The target is a response regulator receiver protein from Hirschia.

Target sequence: MVIDNAQKSRARNPSILVVDDHANISKLVEAYIIKAGLSHIRIQHADCLEIACLKIESDTPDLILLDNLLPPHFDFRQSIKELDGAFSGPIILFSSEIPINIGEEDADQRLAAIISKDDISSKNFIETIQQQISI

Starting nanobody, numbered sequentially along its chain: QVKLEESGGGLVQAGGSLRLSCAASGRTSGINIVGWFRQTPGKERELVAAIGVISDLIHYADSVKGRFTISRDNAKSTVYLQMNSLKPEDTAVYYCAARDRSRGKFYWGPGTQVTVSS

Folding the sequences together gives this model.
Amino acid sequence: MVIDNAQKSRARNPSILVVDDHANISKLVEAYIIKAGLSHIRIQHADCLEIACLKIESDTPDLILLDNLLPPHFDFRQSIKELDGAFSGPIILFSSEIPINIGEEDADQRLAAIISKDDISSKNFIETIQQQISI
Amino acid sequence: QVKLEESGGGLVQAGGSLRLSCAASGRTSGINIVGWFRQTPGKERELVAAIGVISDLIHYADSVKGRFTISRDNAKSTVYLQMNSLKPEDTAVYYCAARDRSRGKFYWGPGTQVTVSS
């Protein structure tokens, strides 16, 4: 192995891509990540799936936070279909309202976790992020 | 299957302008979006601008808003990036890339060097 003497190989700083048509959501996520002492985590934003796929191609994130309503889609499951060809890492549904029928469809199994946007200030939000990202 | 070729790069003084072209050939019918990326040595590629092929989508990185304009000519299968008010920090290799949504695949051009001297 070329790197045998690099026993502590440093992973590049992990990144989160926030896919949400409201740009202020990614800024809010960044603020709470910084407040939790995790400022090494890079935050990216895409306001639609087409831009998300371009950003995944240029700089693959370690985690996606995906909004439920992402026009023209009315349901995160449609967004999952488009992301599956581009991204194989963890996806967290990050929504103002949690869909009532979660768990009933195959696409729901793609989600690593579900977080309400109302819980962004909670320790559960940070703990869930840390569970999905190797630091 | 899809070949992309950039042109229009070169050396320019700060404050100047360049127009990049990305010409596509081959089986382009599945292409839904074209993006311009740039890369300096030792850094990751940065998305600079993107344009939808069949949609009205246009996107710019914050660092280029108001200075760069992306456009397309579908009859020529060509996407353009007009770069005005160029700064030394715009110096990079510029790549175009196209995404075929139906195949989930990206096609990349070989890149064109843009050098902005102060």
């Amino acid at each position: 192995m070329v790197i045998d003497n690099a026993q502590k190989s440093r992973a590049r700083n992990p990144s989160i891509l926030v896919v949400d048509d409201h740009a202020n959501i990614s800024k809010l996520v960044e603020a709470y990540i910084i407040k939790a002492g995790l400022s090494h985590i890079r935050i990216q934003h895409a306001d639609c799936l087409e831009i998300a796929c371009l950003k995944i191609e240029s700089d693959t994130p370690d985690l996606i936070l995906l909004d439920n309503l992402l026009p023209p889609h009315f349901d995160f499951r449609q967004s999952i279909k488009e992301l599956d060809g581009a991204f194989s890492g963890p996806i967290i549904l990050f929504s103002s309202e949690i869909p009532i029928n979660i768990g009933e469809e195959d696409a729901d199994q793609r989600l690593a976790a579900i977080i309400s946007k109302d819980d962004i200030s909670s320790k559960n939000f940070i703990e869930t992020i840390q569970q999905q990202i190797s630091i | 299957q899809v070949k992309l070729e950039e042109s229009g790069g070169g050396l320019v003084q700060a404050g100047g302008s360049l127009r990049l072209s990305c010409a596509a050939s081959g089986r382009t019918s599945g292409i839904n979006i074209v993006g311009w990326f740039r890369q300096t040595p030792g850094k990751e590629r940065e998305l600079v601008a993107a344009i939808g092929v069949i949609s009205d989508l246009i996107h710019y990185a914050d660092s280029v808003k108001g200075r760069f304009t992306i456009s397309r000519d579908n009859a020529k299968s060509t996407v353009y990036l007009q770069m005005n008010s160029l700064k030394p920090e715009d110096t990079a290799v510029y790549y175009c890339a196209a995404r075929d949504r139906s195949r989930g695949k990206f096609y990349w051009g070989p890149g064109t060097q843009v050098t902005v001297s102060s």

Nothing here is measured in a lab: every structure and every outcome is a computer prediction.

## Round 1

What is the expected effect of G104K with F106N on binding? It likely improves on the starting design.

Both positions lie in the binder's CDR3 loop. G104 has no stable contact, whereas K104 hydrogen-bonds to the backbone of target K81. F106 rests against target C53, L54 and E57, all in a helix. N106 still touches L54 and E57 and adds hydrogen bonds to E57 and the C53 backbone. The new polar contacts may help, but the binder also shifts, and neither change can be credited alone. This design becomes the incumbent, the best so far.

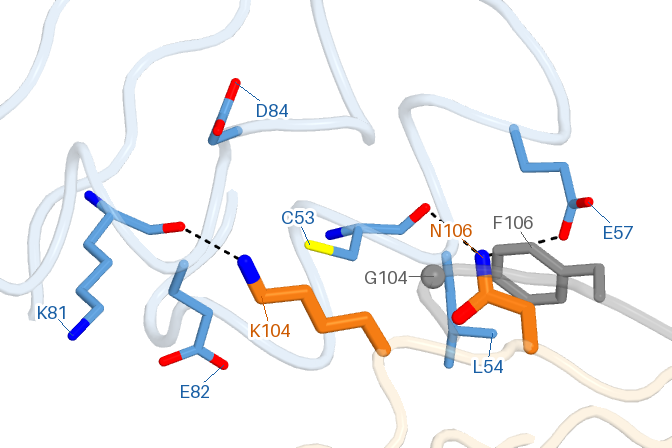
F106N and G104K near target C53, L54, E57 and K81, with old side chains gray, new ones orange and target residues blue. Here and below, any dashes link polar atoms that lie close in one sampled model; only those that persist from model to model count as bonds in the text.

## Round 2

Is the I33M and N106R variant better than the incumbent, worse, or tied? It is predicted to be far worse.

In the incumbent, I33 of CDR1 lies against target E50 and I51, while N106 makes its two hydrogen bonds. The variant cannot be placed reliably on the target, so its contacts are unknown. Arginine may be too long to replace the compact asparagine, though methionine could also be responsible. Both changes are dropped.

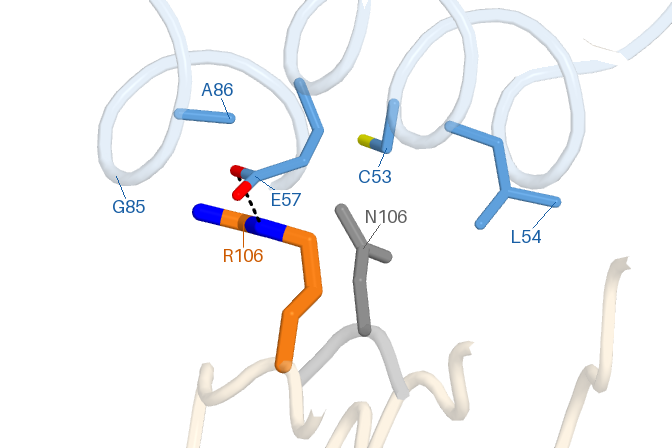
N106R near target C53, L54 and E57.

## Round 3

Do H59K and R101Y damage the interface? Yes, predicted binding suffers badly.

In CDR2, H59 only grazes target D47 and I51, while K59 forms a salt bridge with D47. In CDR3, R101 touches target E50, hydrogen-bonds to H73 and pairs with E82, while Y101 merely brushes E82. The binder's R99 picks up a salt bridge to E82. Two new charge pairs thus fail to rescue the design, and the blame cannot be divided between the changes. The incumbent stays.

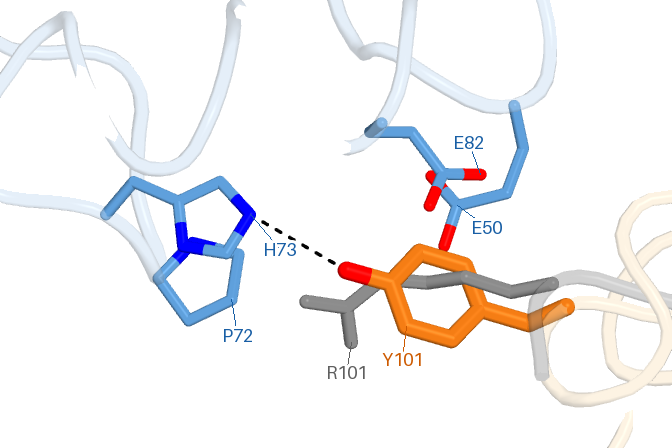
R101Y near target E50, P72, H73 and E82.

## Round 4

Will the target be bound less tightly after R99Y? Yes, much less tightly in the prediction.

R99, in CDR3, lies against target E50 and C53. Tyrosine keeps only C53, and the binder shifts, losing contacts from its N32, F37 and E44 to target E50, K55 and D59, respectively. A long, flexible, positive side chain plausibly suits this acidic neighborhood and helps seat the whole binder. R99 stays.

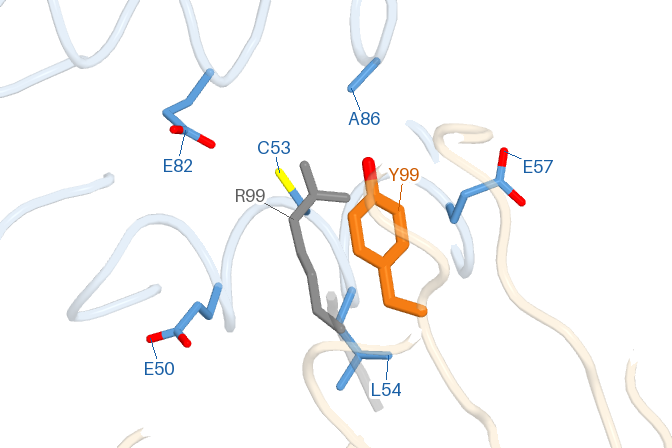
R99Y near target E50, C53, L54 and E82.

## Round 5

Is the V34M and I54T variant going to bind worse? No, it is predicted to bind better.

Neither position 34 in CDR1 nor position 54 in CDR2 holds a steady contact with the target, before or after. Elsewhere, the binder's framework residue W108 gains contact with target L54. The changes may subtly adjust the binder's shape, but their own contacts do not explain the gain. Both pass into the new incumbent.

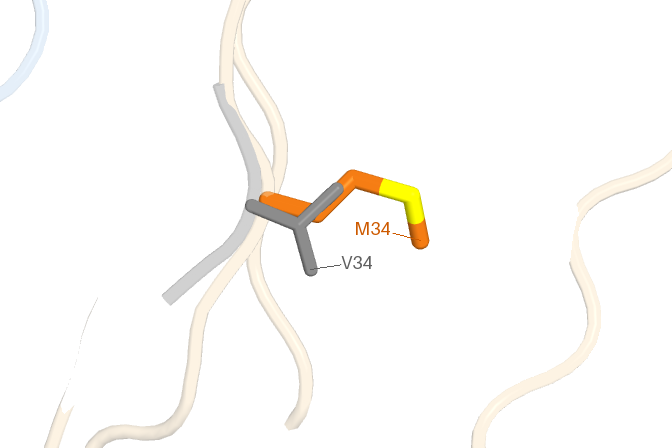
V34M, with no target residue close enough to be drawn.

## Round 6

How is L57I expected to compare with the incumbent? Binding is likely comparable.

Leucine and isoleucine at this CDR2 position both touch C48, in a target loop. They match in size and are both hydrophobic, and this contact seems indifferent to where the side chain branches. L57 is retained.

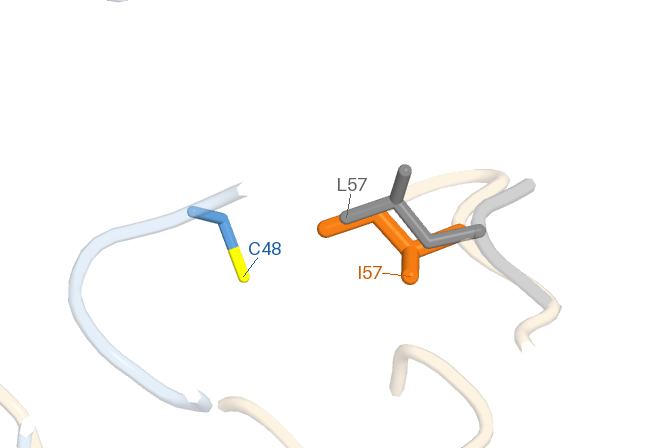
L57I beside target C48.

## Round 7

Does N106F come out better, worse, or tied? Worse, according to the prediction.

Restoring the original phenylalanine gives nonpolar contact with target C53, L54 and E57, but removes the hydrogen bonds to E57 and the C53 backbone. Neighboring contacts rearrange too: the binder's I33 trades target I51 for L54, and its N32 leaves target E50.

This isolates one change from round 1 and supports asparagine, which stays. Its small amide probably satisfies polar groups that an aromatic ring can only cover.

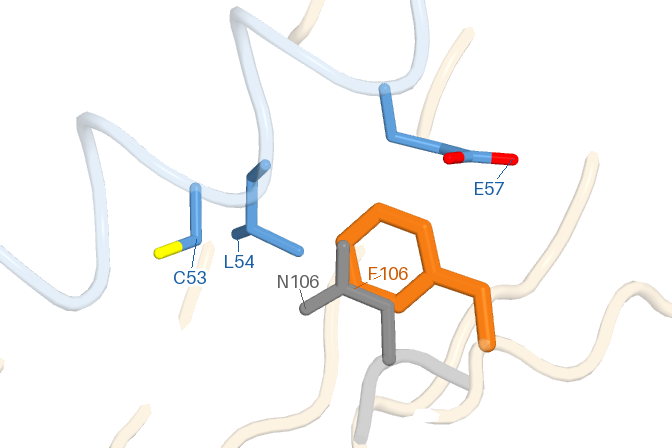
N106F near target C53, L54 and E57.

## Round 8

Does R99P harm the interface? Yes, binding is expected to suffer severely.

The incumbent's arginine reaches target E50 and C53, but with proline no dependable binding arrangement emerges. Proline lacks arginine's reach and charge, and it also constrains the backbone. Since tyrosine fares badly too, losing arginine is a simpler explanation than stiffness alone. The change is discarded.

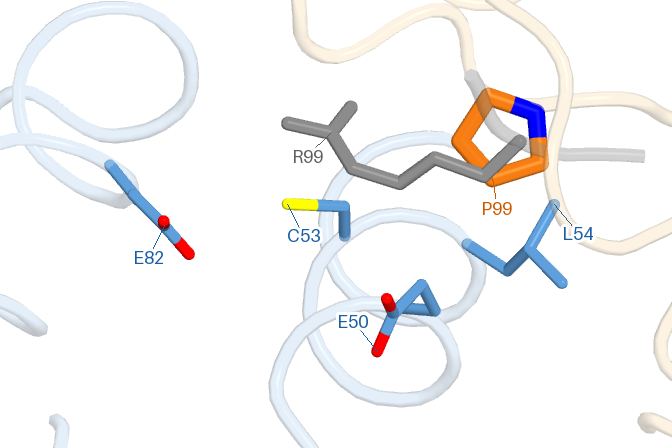
R99P near target E50, C53 and E82.

## Round 9

Will R99F with R101K loosen the hold on the target? Yes, the predicted hold is far weaker.

Beforehand, R99 touches target E50 and C53, and R101 forms salt bridges with E50 and E82. The variant's placement is too uncertain to read new contacts. Lysine preserves the charge at 101, while phenylalanine resembles the tyrosine already tried at 99. That makes R99F the likelier cause, though the pair cannot prove it. Neither is kept.

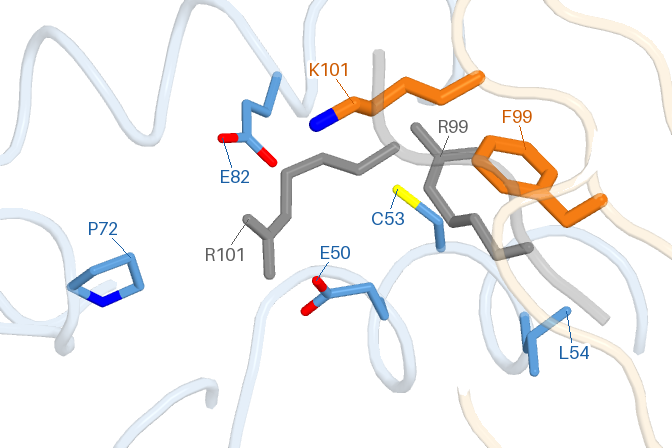
R99F and R101K near target E50, C53, P72 and E82.

## Round 10

Is the L57F variant going to bind worse? No, it is expected to bind about equally.

Leucine touches only target C48, whereas the larger ring also reaches D47 and I51. Meanwhile, the binder's F37 loses contact with target S58. There appears to be room at position 57, but filling it brings no net benefit. The incumbent stands.

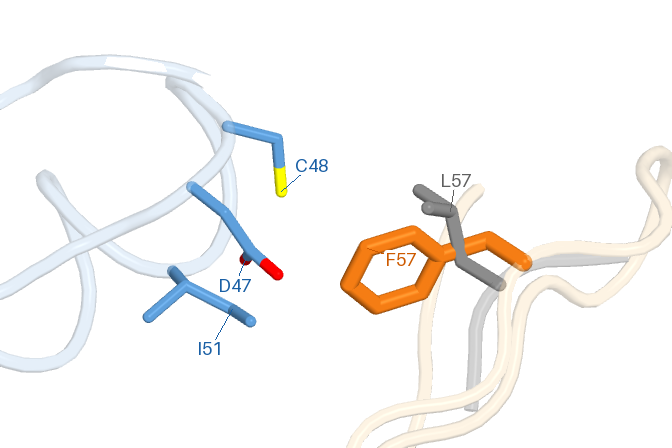
L57F near target D47, C48 and I51.

## Round 11

What is the expected outcome of H59T? Binding is likely improved.

In the incumbent, H59 hydrogen-bonds to target D47 and rests against I51. Threonine scarcely reaches either, so added contact does not explain the gain. A smaller side chain may let the surrounding surfaces settle together more comfortably. T59 joins the incumbent.

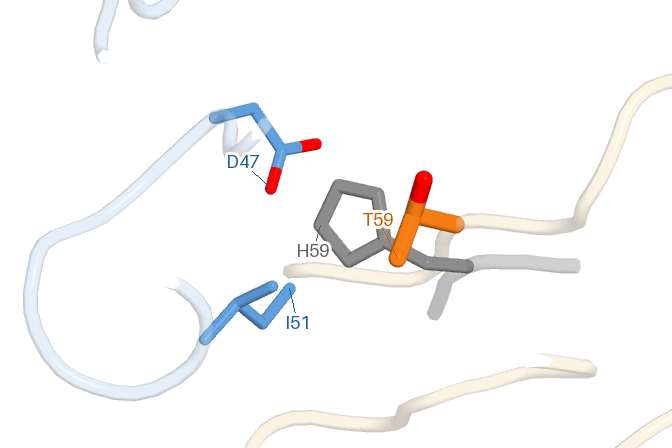
H59T near target D47 and I51.

## Round 12

Is N32K with L57I better, worse, or a tie? The prediction is roughly a tie.

At position 32 in CDR1, lysine touches target E50 as asparagine does, without forming a salt bridge. I57 makes firmer contact with target C48 than L57, which now only skims it. The binder's I33 and R99 gain contacts with target C48 and L54, respectively, while its W108 loses target S58. Placing a positive charge near an acid evidently guarantees no gain. Neither change is carried forward.

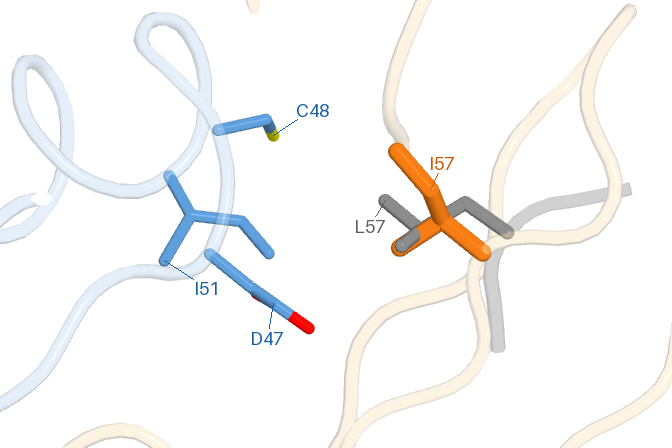
L57I near target D47, C48 and I51.

## Round 13

Does R101P damage the interface? No, predicted binding holds about level.

R101 lies against target E50, P72 and E82, forming salt bridges with both glutamates. Proline gives up those bridges and hardly touches the two acids. The binder's N32 gains a hydrogen bond to E50, while its R45 and W108 lose target S58.

The bridges look dispensable, perhaps because water competes for these charges or proline compensates by steadying the loop. Their loss alone is therefore a doubtful explanation for round 3. With no clear gain, R101 stays.

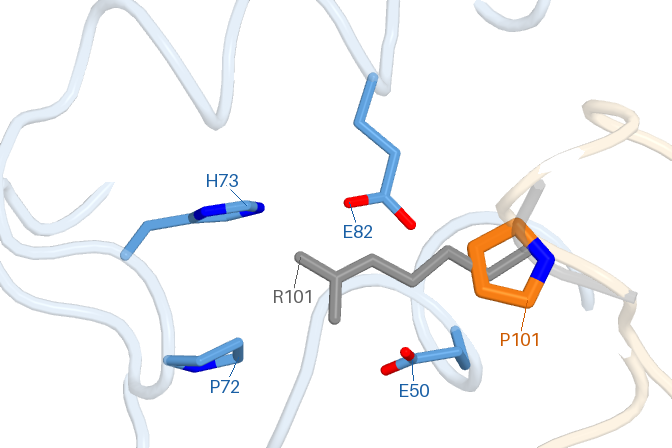
R101P near target E50, P72 and E82.

## Round 14

Will the target be held less tightly after R99T and R101V? Yes, far less tightly, the prediction says.

The incumbent's two arginines together cover target E50, C53, P72 and E82. With two short, uncharged replacements, the model finds no convincing complex. Because position 101 tolerates proline, suspicion falls mainly on R99T, although valine is not tested alone. Both changes are rejected.

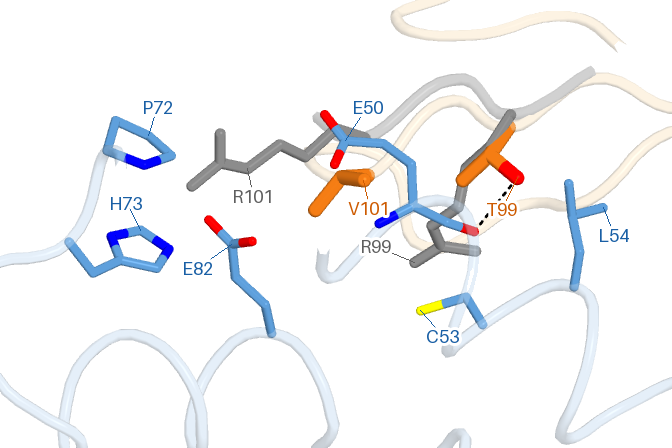
R101V and R99T near target E50, C53, P72 and E82.

## Round 15

Is the T59Y variant going to bind worse? Yes, it is predicted to be much worse.

Despite its size, tyrosine makes only glancing contact with target D47 and I51, as threonine does. The binder's A50 loses target I51, while its E44 gains a salt bridge with target R42. The ring may disturb the fit nearby. A preference for small residues would also fit threonine's advantage over histidine and the poor showing of the pair containing K59. T59 stays.

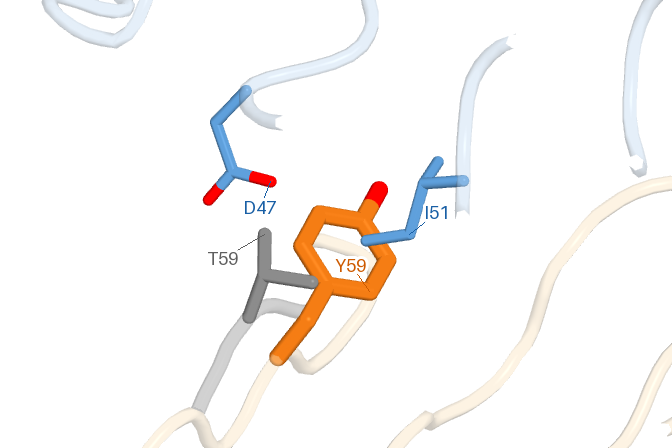
T59Y near target D47 and I51.

## Round 16

What should we expect from A50G with R99L? Binding is likely to be greatly impaired.

A50, in CDR2, touches target I51, and R99 touches target E50 and C53. The variant has no trustworthy placement. Glycine removes the contacting methyl group, and leucine offers neither arginine's length nor its charge. The result matches the other replacements of R99, but A50G may contribute. Neither is adopted.

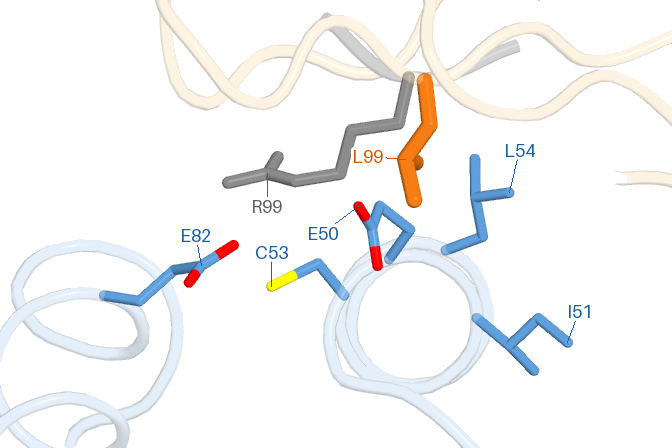
R99L, with the variant laid onto the incumbent's pose, near target E50, C53 and E82.

## What the predictions favor

The best design overall comes from round 11 and carries V34M, I54T, H59T, G104K and F106N. It has a confidently modelled interface and is predicted to bind far better than the start.

Final sequence: QVKLEESGGGLVQAGGSLRLSCAASGRTSGINIMGWFRQTPGKERELVAAIGVTSDLITYADSVKGRFTISRDNAKSTVYLQMNSLKPEDTAVYYCAARDRSRKKNYWGPGTQVTVSS

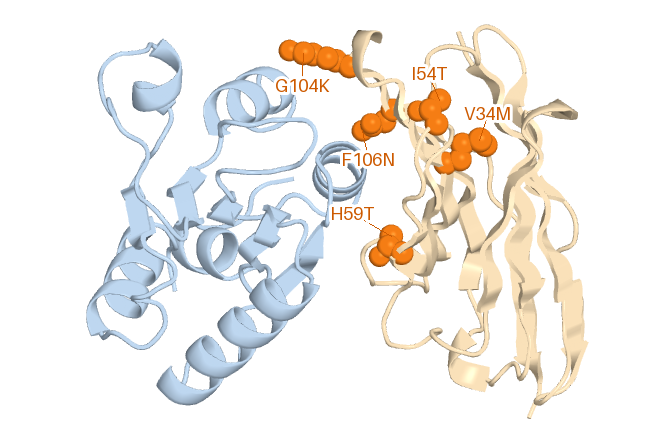
The final complex, with the target pale blue, the binder pale orange and the side chains that differ from the start as orange spheres.

The interface centers on the target's helical stretch from E50 to S58. The predictions favor arginine at binder position 99, against target E50 and C53, and asparagine at 106, hydrogen-bonding to target E57 and the C53 backbone. Around them, the binder's I33 and A50 cover target I51, while its F37, L47, A97 and W108 supply nonpolar contact along target L54 to S58, though none of these is tested alone.

Small threonine is favored at binder position 59. K104, which reaches the backbone of target K81, and the noncontacting M34 and T54 are worth keeping, with support only from paired changes. Position 57 accepts leucine, isoleucine or phenylalanine, and 101 accepts proline in place of arginine.

Avoid replacing R99, putting a bulky ring at 59 or restoring phenylalanine at 106. Extra contacts and salt bridges do not by themselves improve predicted binding to this target.